How does an antibody grip a small helical protein whose surface is crowded with charge? Acidic and basic side chains lie close together here, with hydrophobic ones scattered among them, so a group that suits one neighbor may repel the next. Our target is the large ribosomal subunit protein uL29c from Liagoraceae, or possibly one domain of it.

The target sequence: MTKTLSKEEIRAMDEEKIDEQILAIKKILFEFRMKQATKQSFKPHILKIYKRQLAQIMTIQHEKFQ

Our starting antibody Fv: VH: QVQLQQSGAELVRPGTSVKVSCKASGYTFTSYSMQWIKQRPGQGLEWIGVINPRRGRVDYNANFKGKATLTADKSSSIVYMQLSSLTSDDSAVYFCARYTRGLGSALDYWGQGTTLTVSS VL: DVVMTQTPLSLPVSLGDQASISCSSSQSLEDIFGNAELHWYLQKPGQSPKLLIYKESIRASGVPDRFSGSGSGTYFTLKISRVEAEDLGVYFCSQTFLRNKTFGGGTKLEIK

Backbone model:
Amino acid sequence: MTKTLSKEEIRAMDEEKIDEQILAIKKILFEFRMKQATKQSFKPHILKIYKRQLAQIMTIQHEKFQ
Amino acid sequence: QVQLQQSGAELVRPGTSVKVSCKASGYTFTSYSMQWIKQRPGQGLEWIGVINPRRGRVDYNANFKGKATLTADKSSSIVYMQLSSLTSDDSAVYFCARYTRGLGSALDYWGQGTTLTVSS
Amino acid sequence: DVVMTQTPLSLPVSLGDQASISCSSSQSLEDIFGNAELHWYLQKPGQSPKLLIYKESIRASGVPDRFSGSGSGTYFTLKISRVEAEDLGVYFCSQTFLRNKTFGGGTKLEIK
Repeated sequence: MTKTLSKEEIRAMDEEKIDEQILAIKKILFEFRMKQATKQSFKPHILKIYKRQLAQIMTIQHEKFQ
Repeated sequence: QVQLQQSGAELVRPGTSVKVSCKASGYTFTSYSMQWIKQRPGQGLEWIGVINPRRGRVDYNANFKGKATLTADKSSSIVYMQLSSLTSDDSAVYFCARYTRGLGSALDYWGQGTTLTVSS
Repeated sequence: DVVMTQTPLSLPVSLGDQASISCSSSQSLEDIFGNAELHWYLQKPGQSPKLLIYKESIRASGVPDRFSGSGSGTYFTLKISRVEAEDLGVYFCSQTFLRNKTFGGGTKLEIK
């Protein structure tokens, strides 16, 4: 089951944890591109959740650690 | 052979400052953050703060803001922790520990500890 | 801040016993992949802590398989299947999910 992080949780993370979350989400989005290119099934609502999470995390990273 | 070698025990007077060192070897110093941990006798472990030696970026536990100052010397691979305005509450063993990305930010290597005694 | 509550405070055992140490957190420690950012350390007398288990259940290098970790997002257990003399000391859980790292109060594993 995929957990989503609230803005409060993301803001409470340190720089290293935020970097780890960003990298992990980018890996999943890359795997989605691979599934799409090989016509494998995927769950589009889960992909949308990850894209939204990545955007939130990166915005908070920029605000906190620029 | 990752090794974190800390400076020796300190006996100091209240109101003074002390600077504890942690020399890193056996890995690329700028690739890992270093944390500092306080342990008083019979009490648990308390996080002081972290320094990223690549850019010198620091982050502190609010309880240690103004008490502890972390710096790093990249050329010698040494992290320093300065404790100011010492009181008996600062008497403890202090550890440096390496923060490893990919292990969930677990502390995989620890220094041997530096005992600080603040004697009035 | 996340409060980490460890039980028991002291755990007397005989060599060869099974031991179980519990740690609970005031909030979930799970990341977006369900990995708990919960770690276990052993501190032997006069020594610095040594990492045993990271991310709830993964044994650190060189840690015997008699050590196992499990849990949920707020409740975690370290088990030792057959206690040996080298296992005695104080065990700490730690969370690194949030910026302000916190530790449990410790559990002393000692001989009856």

Every structure and binding outcome we look at comes from a predictive model, and none from an assay. Numbering runs sequentially along each chain, without an antibody scheme. We compare each variant with the best design so far, which we call the template.

## Variant 1

We begin in CDR-L1 with light-chain E30D/I32W/F33V. The starting antibody has no reliable pose, so we cannot say what these residues touch. Predicted affinity is essentially unchanged. The model still cannot place the antibody, and we keep the template.

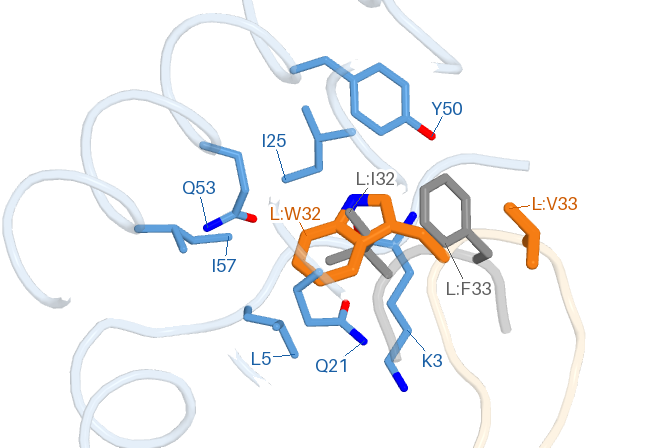
Light-chain I32W/F33V with target L5, Q21, I25 and Y50, showing old side chains in gray, new ones in orange and target residues in blue. Throughout, dashed lines are the polar contacts of just the one model drawn; the discussion ignores those that don't recur across predictions.

## Variant 2

Next come heavy-chain R57H/Y99S/S105P and light-chain F97L, again with no known contacts. These substitutions are expected to hurt. The pose remains uncertain, leaving no structural explanation, and we set them aside.

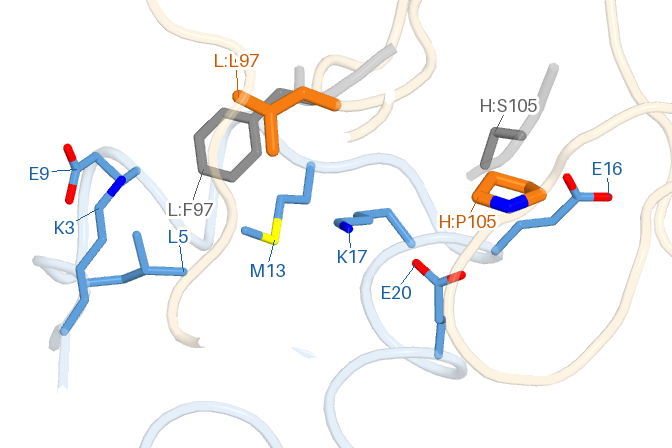
Light-chain F97L and heavy-chain S105P with target M13, E16, K17 and E20.

## Variant 3

Now take heavy-chain S33T/T100Q with light-chain D31Y/I32T, whose original partners are equally unknown. Predicted affinity stays about level. No dependable pose emerges, and the template stands.

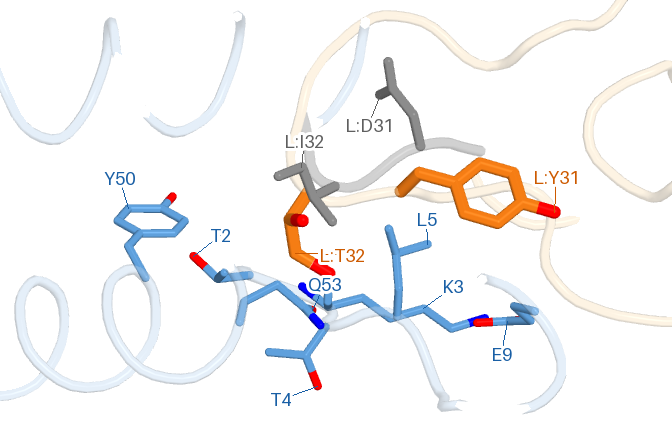
Light-chain D31Y/I32T with target K3, L5, E9 and Y50.

## Variant 4

Light-chain F33L/L98F takes an aromatic ring out of CDR-L1 and puts one into CDR-L3, at positions with no assignable contacts. Predicted affinity is far higher, and this becomes our template.

At last we have a pose to read. Light-chain L33 rests against target A24 and I28, while light-chain F98 lies on target E9 and A12. Alanines leave room for a partner to approach a helix, and these two nonpolar contacts plausibly anchor the antibody at separate points. Since the substitutions arrive together, we cannot divide the credit.

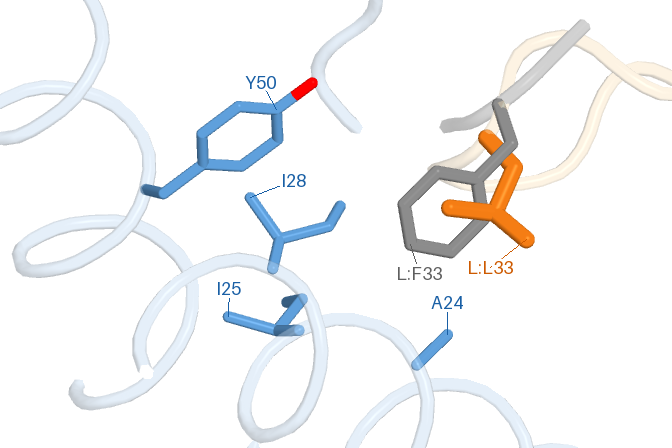
Light-chain F33L with target A24, I25, I28 and Y50.

## Variant 5

We turn to heavy-chain S31D/R101S/S105T. Of the old residues, only S105 has a steady contact, brushing target K17 and E20. The predicted affinity is lower, so the template stays.

Heavy-chain D31 finds no partner, T105 behaves like the serine, and S101 grazes target E16 and E20. Heavy-chain R55 even gains a salt bridge to target E15. These contacts do not explain the decline, though making the antibody more negative near several glutamates may contribute.

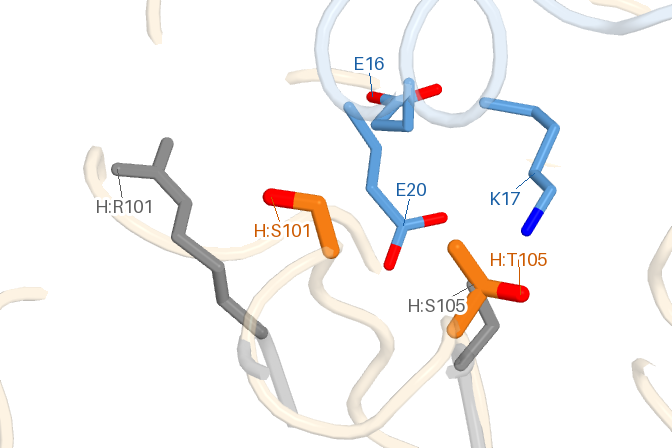
Heavy-chain R101S/S105T with target E16, K17 and E20.

## Variant 6

Consider light-chain E30D/E37K/F97Y. E30 lies against target K3, and F97 against target M13. E37 pairs with target K17 but sits close to the like charge of target E20. The set is expected to make little difference, and we do not keep it.

Light-chain K37 now pairs with target E20, probably just trading one charged partner for another. Light-chain Y97 adds a hydrogen bond to target E9, while light-chain D30 loosens its contact with target K3. Gains and losses may cancel.

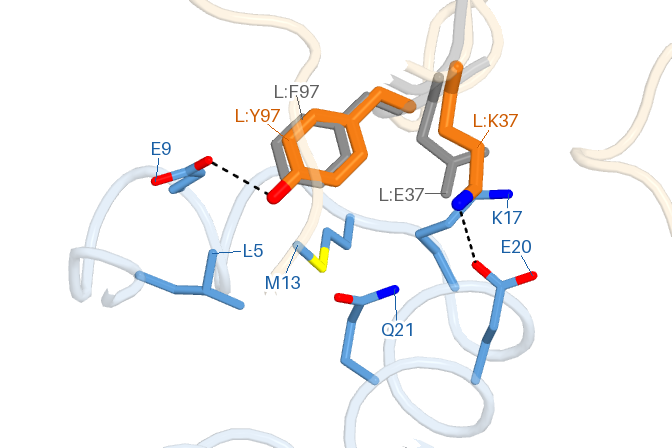
Light-chain E37K/F97Y with target E9, M13, K17 and E20.

## Variant 7

Here heavy-chain S105R joins light-chain L33F. The serine skims target K17 and E20, and the leucine covers target A24 and I28. This pair is expected to hurt, and we retain the template.

Yet heavy-chain R105 forms salt bridges with target D14, E16 and E20, and light-chain F33 extends its reach to target I25. Light-chain I32, however, stops packing against target Q21. Perhaps the ring disturbs its neighbor, or the new ion pairs fail to repay the cost of shedding water. More contacts need not mean better predicted binding.

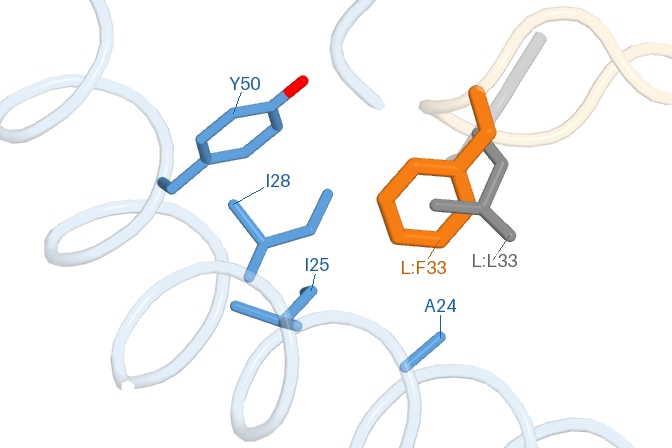
Light-chain L33F with target A24, I25, I28 and Y50.

## Variant 8

We combine heavy-chain Y99R with light-chain I32W/F97I/F98V. Heavy-chain Y99 leans on target E16. Light-chain I32 nestles among target residues including L5, I25 and Y50, with a backbone hydrogen bond to target Q21. Light-chain F97 and F98 cover target M13, E9 and A12. Predicted affinity comes out lower, and nothing carries forward.

The pose moves. Heavy-chain R99 gains salt bridges to target E16 and E20, and light-chain W32 keeps much of the old packing. But light-chain I97 only grazes target K17, and light-chain V98 loses its hold altogether. The smaller CDR-L3 side chains probably cannot cover what the rings did.

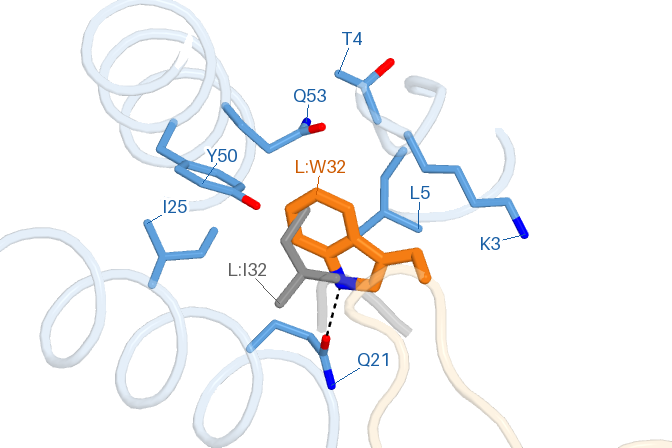
Light-chain I32W with target L5, Q21, I25 and Y50.

## Variant 9

Now we try heavy-chain R57S/S105D with light-chain F97D. The arginine pairs with target E15, the serine lightly touches target K17 and E20, and the phenylalanine rests on target M13. The combination is expected to hurt badly, so we discard it.

The model can no longer settle on a pose. A likely reason is that we lose a salt bridge and a hydrophobic contact while bringing aspartates toward an already acidic surface.

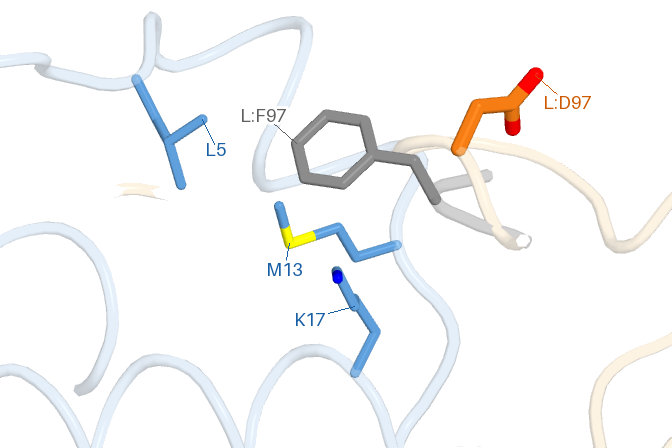
Light-chain F97D with target L5, M13 and K17.

## Variant 10

This variant carries light-chain D31Q/L33H/F98Y/R99K. D31 brushes target K3, L5 and Q21, while L33 and F98 make the nonpolar contacts we have seen. R99 shares a backbone hydrogen bond with target A12 and lies against target D14. Predicted affinity is lower, leaving the template in place.

Light-chain K99 preserves the arginine's contacts, and light-chain Q31 and Y98 add hydrogen bonds to target Q21 and E9, respectively. However, light-chain H33 only skims target A24, and light-chain I32 loses part of its packing. The more polar histidine may be a poor match for this hydrophobic patch.

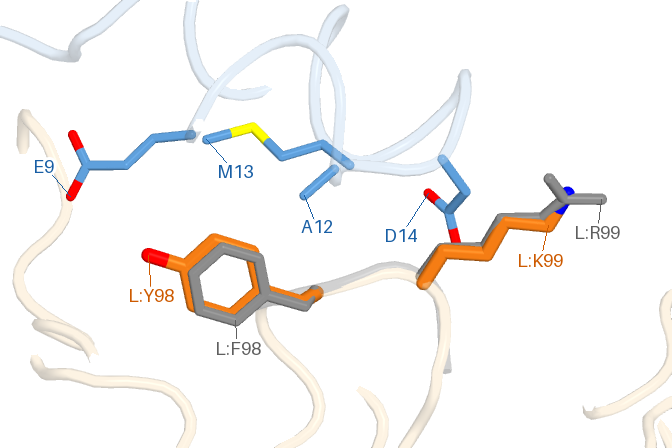
Light-chain F98Y/R99K with target E9, A12, M13 and D14.

## Variant 11

Light-chain L33H/F98M/R99P revisits the residues facing target A24 and I28, E9 and A12, and A12 and D14, respectively. Here predicted affinity is much lower, and the template holds.

The antibody shifts. Light-chain H33 hydrogen-bonds to target Q21 instead of packing, and light-chain M98 has no steady partner. Light-chain P99 loses the bond to target A12, as we might expect of a residue without a backbone NH. New heavy-chain polar contacts apparently cannot compensate for disturbing both light-chain loops.

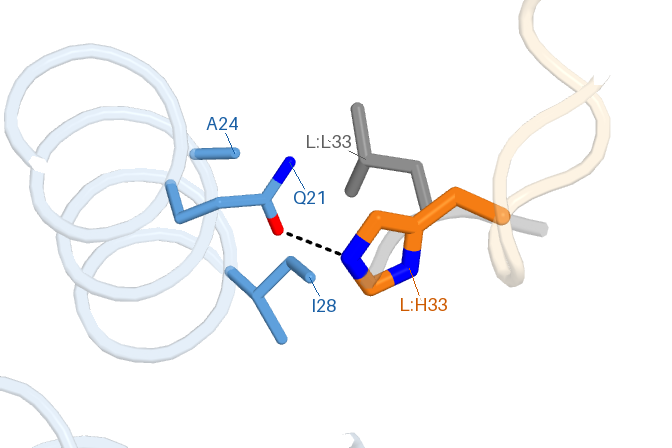
Light-chain L33H with target Q21, A24 and I28.

## Variant 12

Next is heavy-chain G104P with light-chain G34E/F97Y. The glycines lightly touch target K17 and K3, respectively, and the phenylalanine sits on target M13. These substitutions are expected to help, and we adopt all three.

Light-chain Y97 hydrogen-bonds to target E9 and packs against target M13 and K17, while light-chain E34 settles against target K3. Heavy-chain P104 makes no steady contact, but nearby G102 gains a backbone hydrogen bond to target E20, so the proline may help shape CDR-H3. The same tyrosine appeared in variant 6 without a net gain, which cautions against crediting it alone.

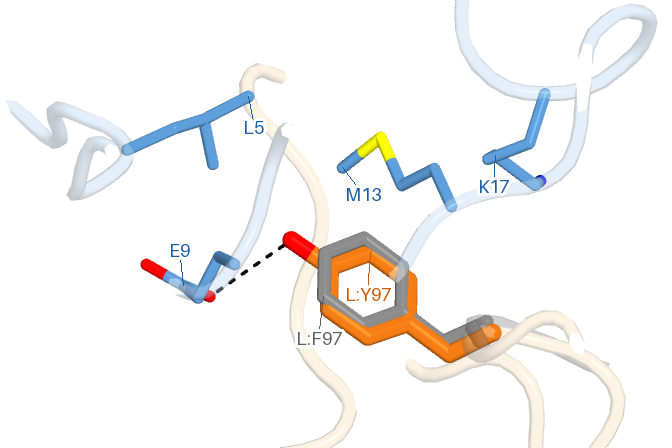
Light-chain F97Y with target L5, E9, M13 and K17.

## Variant 13

We now test heavy-chain G102Y with light-chain I32V/Y97F. The glycine's backbone bonds to target E20, the isoleucine packs among target K3, L5, I25, Y50 and Q53, and the tyrosine bonds to target E9. This set is expected to hurt, and we pass it over.

Heavy-chain Y102 loses touch with the target. Light-chain F97 still covers target M13 but lacks the hydroxyl to bond with target E9. Light-chain V32 keeps target L5, I25 and its backbone bond to Q21. The lost hydrogen bonds offer a plausible explanation.

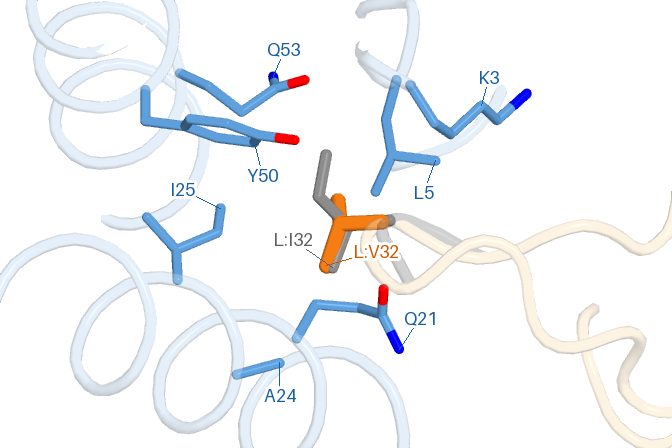
Light-chain I32V with target L5, Q21, I25 and Y50.

## Variant 14

Take heavy-chain S33R/R101S with light-chain Y97V/F98L. Both heavy-chain residues graze target E16, with R101 also near target E20, and the light-chain rings span target E9, A12, M13 and K17. Predicted affinity is far lower, so we keep the template.

The pose becomes unreliable again. Removing both CDR-L3 rings is a likely cause, echoing variant 8, although the heavy-chain substitutions could contribute.

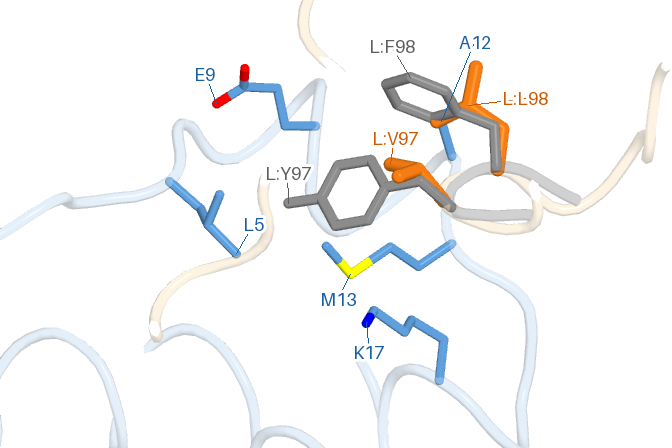
Light-chain Y97V/F98L with target E9, A12, M13 and K17.

## Variant 15

We return to CDR-L1 with light-chain E30L/I32V/E34V/E37N. E30 skims target K3, L5 and E9, and I32 occupies its site by target L5 and I25. E34 lies on target K3, and E37 sits between target K17 and E20. Predicted affinity is higher, giving us a new template with all four substitutions.

Light-chain L30 and V32 both form backbone hydrogen bonds with target K3, and light-chain V34 covers target M1, T2 and K3. The loop now holds the target's N-terminus. Light-chain N37 hydrogen-bonds to target K17 without repelling target E20, and heavy-chain R101 gains a salt bridge to target D19.

Shedding negative charge probably suits this largely acidic surface. Notice, too, that light-chain I32V also appeared in variant 13, so its company seems to matter.

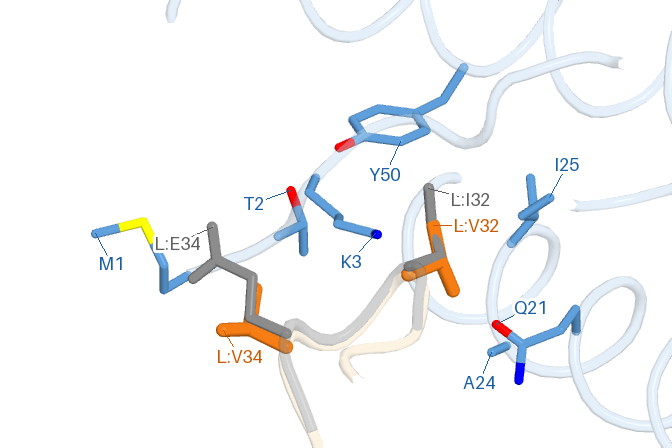
Light-chain I32V/E34V with target M1, T2, K3, Q21 and I25.

## Variant 16

Light-chain L33I/K55R makes two conservative substitutions. L33 packs against target A24 and I28, and K55 pairs with target E20, close to the like charge of target K17. They are expected to hurt considerably, and the template stays.

Light-chain R55 keeps the lysine's contacts, but light-chain I33 leaves target I28 for target E20 and A24. Backbone bonds also disappear, from light-chain V32 to target K3 and from heavy-chain G102 to target E20. Isoleucine branches closer to the backbone and may unsettle the loop, though we cannot clear the arginine.

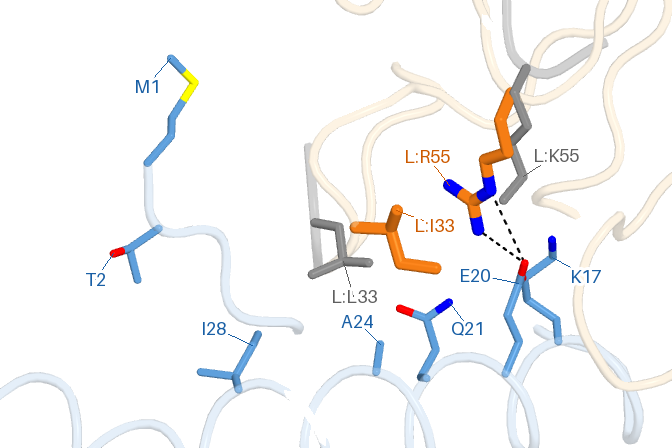
Light-chain L33I/K55R with target K17, E20, A24 and I28.

## What this target wants

The best design overall is variant 15, with a confidently modelled interface and far higher predicted affinity than the start. It carries heavy-chain G104P and light-chain E30L/I32V/F33L/G34V/E37N/F97Y/L98F.

Its sequence: VH: QVQLQQSGAELVRPGTSVKVSCKASGYTFTSYSMQWIKQRPGQGLEWIGVINPRRGRVDYNANFKGKATLTADKSSSIVYMQLSSLTSDDSAVYFCARYTRGLPSALDYWGQGTTLTVSS VL: DVVMTQTPLSLPVSLGDQASISCSSSQSLLDVLVNANLHWYLQKPGQSPKLLIYKESIRASGVPDRFSGSGSGTYFTLKISRVEAEDLGVYFCSQTYFRNKTFGGGTKLEIK

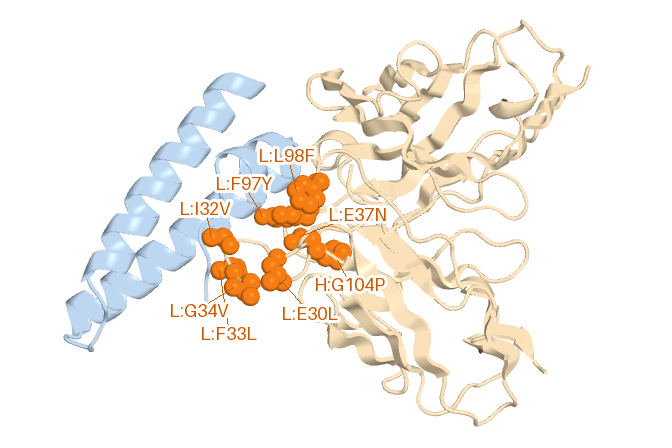
The final complex, with the target pale blue, the antibody pale orange and side chains that differ from the start as orange spheres.

These lessons come from grouped substitutions, so each is an inference. In CDR-L1, the predictions favor leucine at light-chain 33 against target A24 and I28, and a compact aliphatic residue at light-chain 32 by target L5 and I25. They favor nonpolar residues at light-chain 30 and 34 along the target's N-terminus, and a neutral polar one at light-chain 37 beside target K17 and E20.

In CDR-L3, they favor tyrosine at light-chain 97, over target M13 and bonded to target E9, and phenylalanine at light-chain 98 on target A12. Light-chain 99 should keep its backbone bond to that alanine.

Around this core, the preferred design meets the target's acids with positive charges: heavy-chain R57 with E15, heavy-chain R101 with D19, light-chain K55 with E20 and light-chain K101 with D14. It also keeps glycine at heavy-chain 102, whose backbone bonds to target E20.

The predictions argue against shrinking the CDR-L3 rings, replacing light-chain L33, adding aspartates near the acidic stretch, or chasing extra salt bridges at the expense of packing and backbone hydrogen bonds.